Client: The target is a sporulation protein from Bacillaceae: MFKKVISSIGFGNITIDTKLNDDTFRPGDTASGVVEINGGIYEKKINGIILTLLTKYEADKEDSDFSYHEKVVSEHEMTSDLVIPPKKQISLPFMLQIPADQPLSDEQTETVLRTKLLVSQAIDPVDEDTIIIQ

The starting minibinder is: NREALLLRIRIRNVMRQFRKFQKNYQKILRAIQKAADDDDDDDDEIDALREIAQQTFQLYMEKFQRMYNRVKARAGGDDEVDDALDALLALLQ

Predicted starting complex, target first:
Amino acid sequence: MFKKVISSIGFGNITIDTKLNDDTFRPGDTASGVVEINGGIYEKKINGIILTLLTKYEADKEDSDFSYHEKVVSEHEMTSDLVIPPKKQISLPFMLQIPADQPLSDEQTETVLRTKLLVSQAIDPVDEDTIIIQ
Amino acid sequence: NREALLLRIRIRNVMRQFRKFQKNYQKILRAIQKAADDDDDDDDEIDALREIAQQTFQLYMEKFQRMYNRVKARAGGDDEVDDALDALLALLQ
Repeated sequence: MFKKVISSIGFGNITIDTKLNDDTFRPGDTASGVVEINGGIYEKKINGIILTLLTKYEADKEDSDFSYHEKVVSEHEMTSDLVIPPKKQISLPFMLQIPADQPLSDEQTETVLRTKLLVSQAIDPVDEDTIIIQ
Repeated sequence: NREALLLRIRIRNVMRQFRKFQKNYQKILRAIQKAADDDDDDDDEIDALREIAQQTFQLYMEKFQRMYNRVKARAGGDDEVDDALDALLALLQ
């Protein structure tokens, strides 16, 4: 019962919080920050950490329905040999290149950094942060 | 004014993330209550789940407060940004 409740909602395990040093950039800039990983109740092995830069935009449709589209701009795997002790926080620095042709942010276009931890036999934790391209 | 537009985009994103968190947190609370209503469940296990839920809520509220503070530090001089920021603060209450 207890493990089934935790498993069904992906709760009580590792969390992530990606902290950018700045959240506003020009195309071609380098973003930097830290990925903070917070241990849960149990020790967990991390099989990988994936940083994905995405462009999300609203596609114009004539009727009342709209849809968001995601375009993967880049994907980077950080080194993945980590064991996260219970109740411990680990901080991993990163750098990420923003393409010189990255679209500017506007009301229909959003740039997002997605951080995903690859964990065995659990729902992979995900964090997303909007960045501004201007 | 482009700076105001960019701040409104940031506020919209924070609100979207908070609403997603609220939905997930309510699912967690309902699952815990359902487990607590079962006669044979261990009270110590239910207490552990509630403690984890409270810790998770606190971690996410700290994250949302940080996001709010970052926008607030750049805000001022635009009524639409100030109104959106007030709406975000009210949402986080």

Consultant: All structures here are computed rather than measured, as is every judgment that binding rises, falls or holds.

Client: Which way does affinity move with R70K, in the binder's second helix?

Consultant: The starting design has no reliable pose, so R70 has no known partners. Predicted affinity stays about level. Lysine keeps the charge, the pose remains uncertain, and the parent sequence stands.

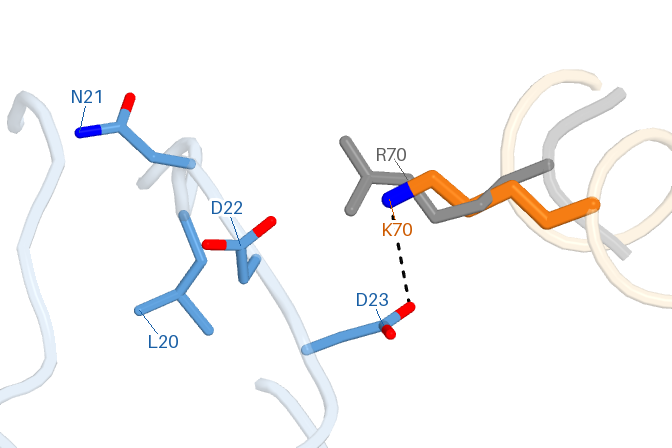
R70K near target L20 to D23, with the old side chain gray, the new one orange and target residues blue. Each close-up shows one of several predicted models, with close polar atoms joined by dashes; only those that persist from model to model count as bonds in the text.

Client: What's the verdict on K63R+R66F?

Consultant: Both sit in helix 2, without dependable contacts. Unfavorable: weaker predicted binding. There is still no trustworthy pose to explain why.

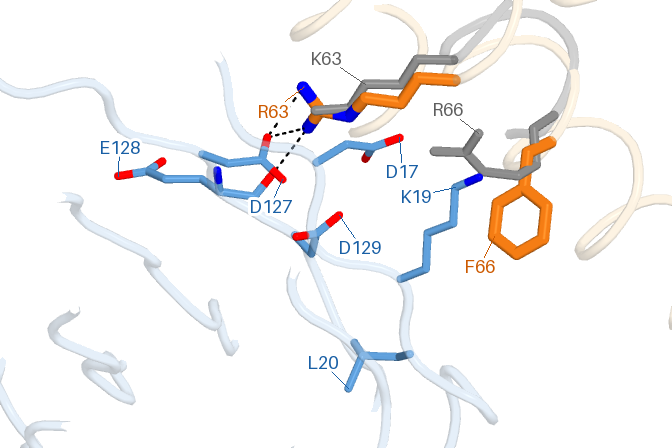
K63R+R66F near target D17, K19 and D127 to D129.

Client: Does I52N help or hurt?

Consultant: I52, also in helix 2, has no identifiable partner. The mutation helps greatly in the prediction and gives a new parent sequence. A credible pose appears, with N52 against target I41. A polar amide may suit this glycine-rich target loop, with its accessible backbone, better than a branched hydrocarbon.

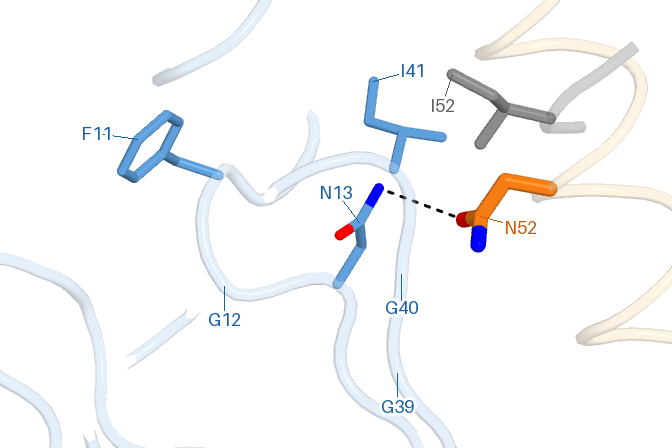
I52N near target G12, N13 and I41.

Client: Where does L5E take affinity?

Consultant: L5, in helix 1, rests on target E107. Predicted affinity hardly moves, so the parent sequence stays. E5 touches target D106 and hydrogen-bonds to the E107 backbone, but repulsion between the glutamates may cancel that gain.

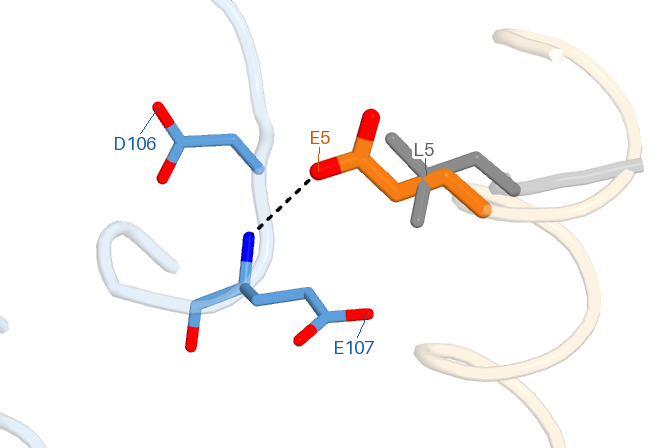
L5E beside target D106 and E107.

Client: How is L6P+D38I+A48S+R70F judged?

Consultant: L6 lies against target I132 and Q134, while D38 and A48 graze target M1 and I41. R70 bonds to the target's L20 backbone and pairs with its D23. Predicted binding is far weaker, and the pose becomes unreliable. Proline may disrupt helix 1 and phenylalanine cannot form a salt bridge, but neither is tested alone.

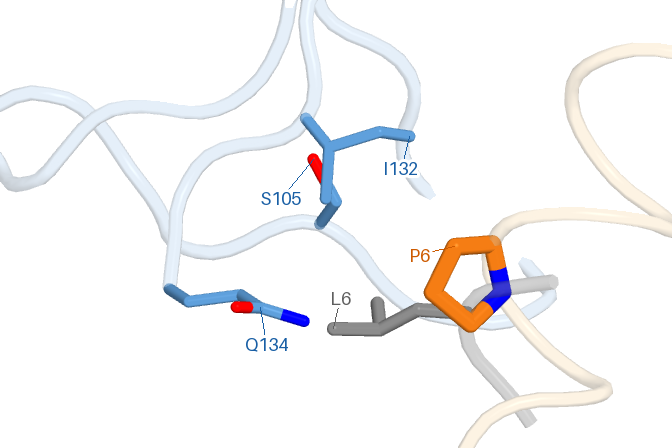
L6P near target S105, I132 and Q134.

Client: Is R10N+L59K+R70K a help or a hindrance?

Consultant: R10 pairs with target D23, bonds to T24 and touches I132. L59 meets target N38, and R70 holds target L20 and D23. It hurts badly in the model. N10 and K70 now only skim D23, while K59 still reaches N38. Losing both salt bridges may contribute, as may charging position 59.

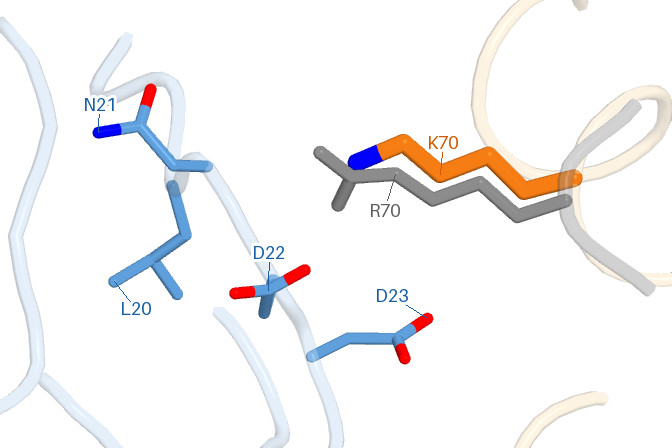
R70K near target L20 and D23.

Client: Which direction does L6W+Q17N send affinity?

Consultant: L6 sits on target I132 and Q134, and Q17 brushes target E128 and T130. Downward, by prediction. W6 adds target S105, but N17 has no stable partner and binder R10 leaves target I132. The bulky ring may displace its neighbors, though the shorter N17 could also matter.

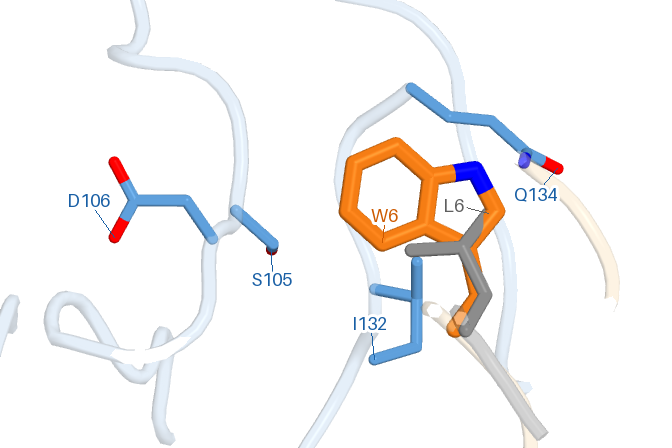
L6W near target S105, I132 and Q134.

Client: What's the verdict on R2K+L59K?

Consultant: R2 hydrogen-bonds to the target backbone at S105 and I133, and L59 contacts target N38. Unfavorable: binding is expected to weaken. K2 merely grazes target L104, perhaps lacking arginine's spread of hydrogen-bond donors. K59 keeps its contact but is now part of two losses.

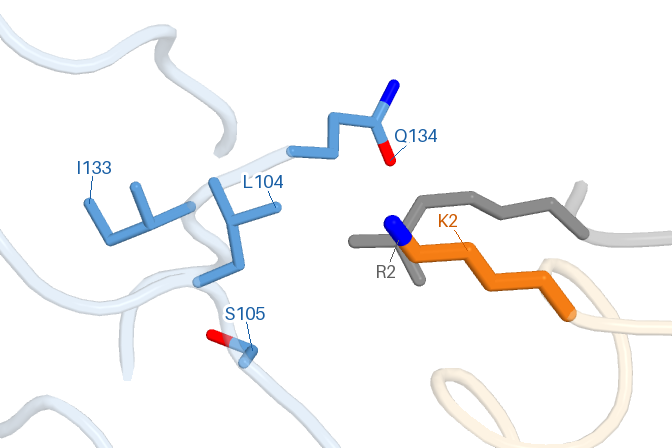
R2K near target L104, S105 and I133.

Client: Does R8Y+N13Q+A31R+E45R help or hurt?

Consultant: R8 skims target E107, N13 touches target T130, and A31 touches target I9. E45 lies on target F2 and bonds to Y42. It hurts greatly in the prediction. Y8 settles on E107, Q13 keeps T130, and R31 reaches the target's I9 backbone and F11. R45 loses the Y42 bond. Two arginines may suit this hydrophobic patch poorly.

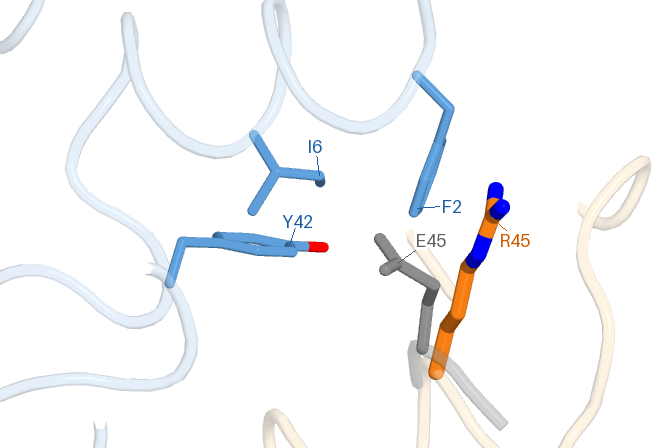
E45R near target F2, I6 and Y42.

Client: How does affinity move with E45Q+L59I?

Consultant: E45 engages target F2 and Y42, and L59 engages target N38. Upward in the model, making this the parent sequence. Q45 and I59 keep the same partners, so the contacts don't explain the gain.

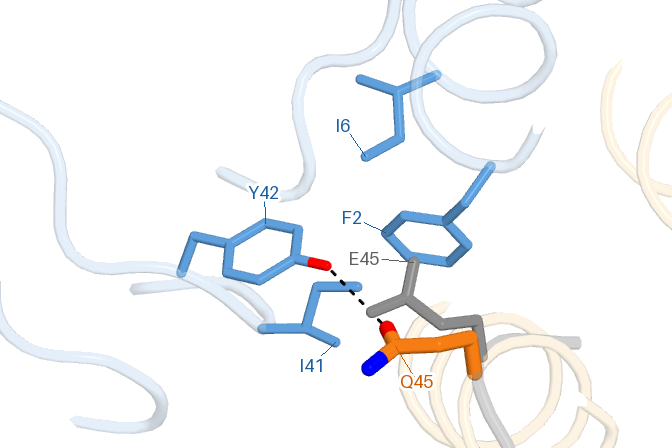
E45Q near target F2 and Y42.

Client: What's the call on A31F+Q45R+E51T+Y60W?

Consultant: A31 now has no stable partner, and Q45 holds target F2 and Y42. E51 pairs with target K87, and Y60 brushes target T15 and V126. Strongly unfavorable for predicted binding. F31 covers target F2, V5, I6 and I9, and W60 grazes target D127. But R45 again drops Y42 and T51 loses the salt bridge, which may outweigh the added packing.

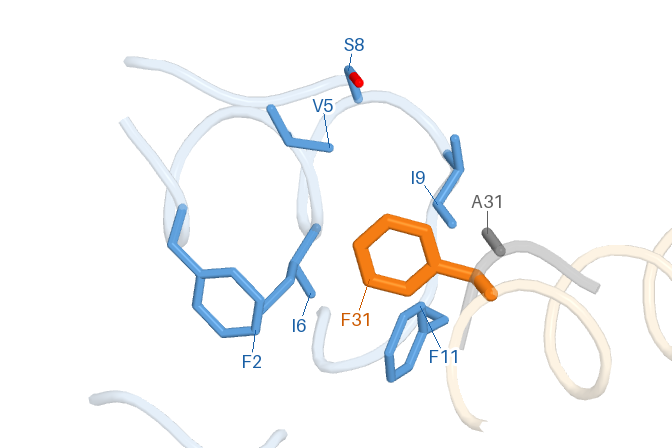
A31F near target F2, V5, I6 and I9.

Client: Does I9K+R12H+N13D+E51L help or hurt?

Consultant: I9 rests on target D106 and E107, and R12 bonds to the E107 backbone. N13 bonds to target E110, and E51 pairs with target K87. Predicted binding suffers badly. K9 retains only E107, H12 loses steady contact, and L51 hardly reaches K87. D13 puts a negative charge beside E110, so repulsion probably compounds the lost bonds.

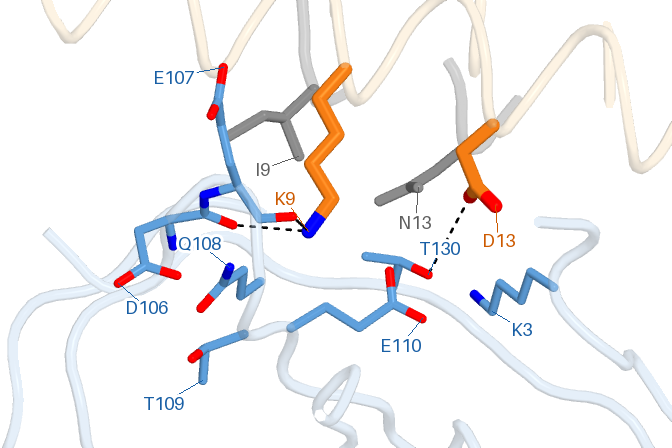
I9K+N13D near target D106, E107 and E110.

Client: Which way does I28V+Q45E+N52I+I59V push affinity?

Consultant: I28 touches target I9 and F11, Q45 target F2 and Y42, N52 target I41, and I59 target N38. Sharply downward, by prediction. V28 and I52 keep their partners, E45 loses Y42, and V59 only skims N38 and its neighbors. Undoing the beneficial I52N is a likely cause, and valine may be too short at 59.

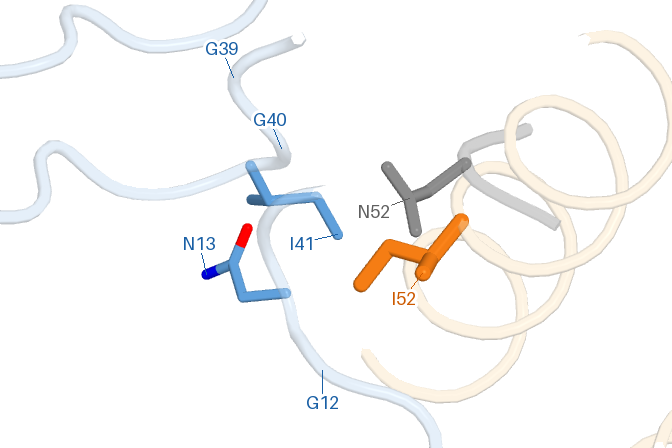
N52I near target G12, N13 and I41.

Client: What's the verdict on I59A alone?

Consultant: I59 sits against target N38. Very unfavorable: predicted binding is much weaker, and no dependable pose remains. Together with the valine and lysine variants, this suggests the site needs a sizeable nonpolar side chain.

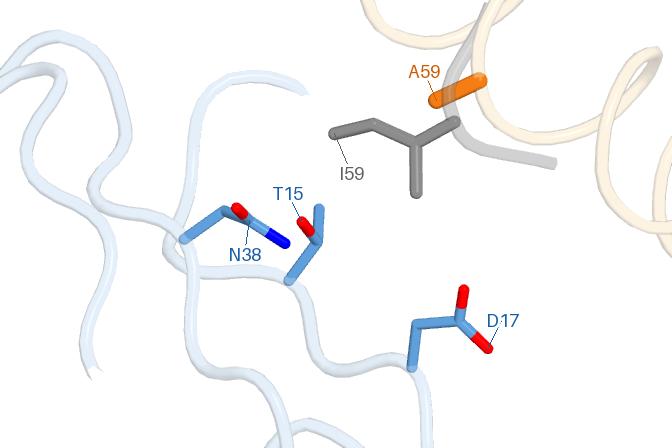
I59A near target T15, D17 and N38.

Client: Does R10L+R74K help or hurt?

Consultant: R10 contacts target D23, T24 and I132, while R74 pairs with target D22 and bonds to T24. Neither, in the prediction, so the parent sequence stays. L10 keeps I132. K74 keeps T24 and takes over D23, which binder R70 releases. That handover may make R10's charge dispensable.

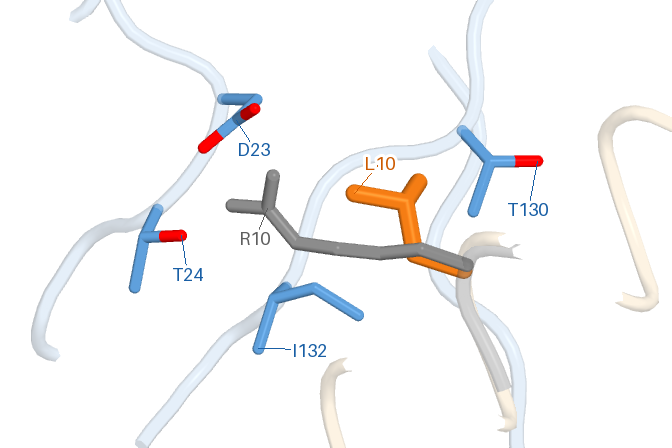
R10L near target D23, T24, T130 and I132.

Client: Where does affinity go with N13A+Q45E+R74K?

Consultant: N13 bonds to target E110, Q45 holds target F2 and Y42, and R74 holds target D22 and T24. Upward in the model, so all three carry forward. A13 rests on target T130, E45 keeps both partners, and K74 pairs with target D23. Binder R12 gains a salt bridge to E110, perhaps because alanine makes room, though no mutation is isolated.

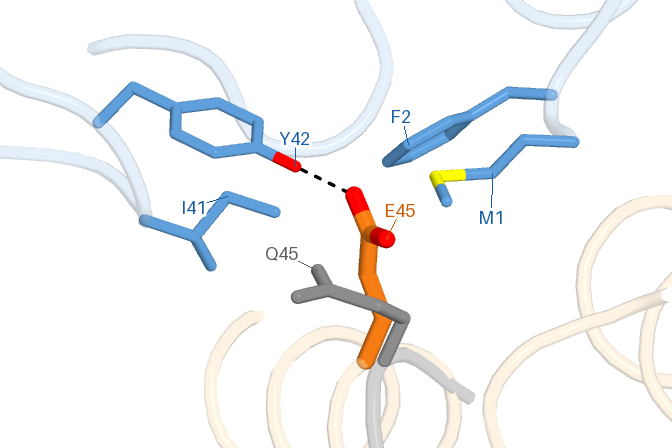
Q45E near target F2 and Y42.

Client: What's the verdict on L5M+R10L+A31G+D41F?

Consultant: L5 touches target E107, and R10 touches target D23, T24 and I132. A31 grazes target I6 and I9, and D41, in the binder's loop, has no stable partner. Favorable: stronger predicted binding, and all four are kept. M5 adds target D106, L10 lies on target T130 and I132, and G31 brushes target F11. F41 covers target F2 and I6. Extra hydrophobic packing plausibly helps, despite E45 losing its bond to target Y42, but the credit can't be divided.

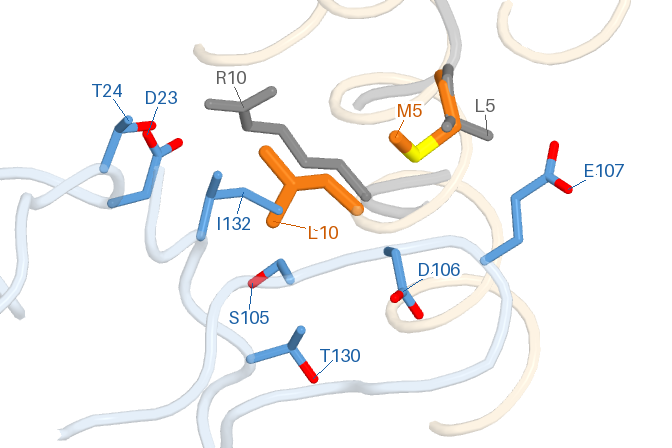
R10L+L5M near target D106, E107, T130 and I132.

Client: Which design is best overall?

Consultant: That one, with a confidently modelled interface and far better predicted binding than the start: NREAMLLRILIRAVMRQFRKFQKNYQKILRGIQKAADDDDFDDDEIDALRENAQQTFQIYMEKFQRMYNRVKAKAGGDDEVDDALDALLALLQ

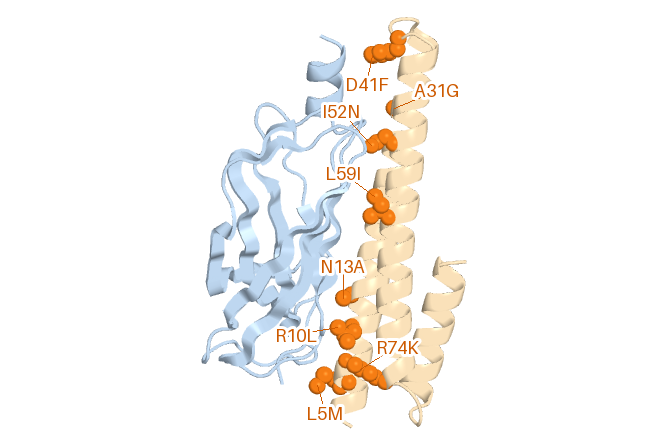
The final complex, with the target pale blue, the binder pale orange and side chains that differ from the start as orange spheres.

Client: So what does this target want from a binder?

Consultant: The predictions favor asparagine at binder position 52, against target G12 and I41, and isoleucine or leucine at 59, against target T15 and N38. Those positions have the clearest evidence, from single mutations.

They also favor nonpolar packing. Binder M5, L6, I9, L10 and A13 cover the target surface around D106, T130 and I132, while binder I28, F41 and L49 meet the patch formed by target F2, I6 and F11.

Complementary charges complete the modelled interface. Binder R8, R12 and R16 face target E107 and E110. Binder K63 and R66 pair with target D17, and K63 also reaches D127 and D129. Binder K74 pairs with target D23, binder E51 pairs with target K87, and binder R70 bonds to the target's L20 backbone.

The predictions argue against isoleucine at binder position 52 and alanine at 59. More tentatively, since these come in combinations, they disfavor lysine or valine at 59, proline or tryptophan at 6, aspartate at 13, arginine at 45, and giving up the charge at 51.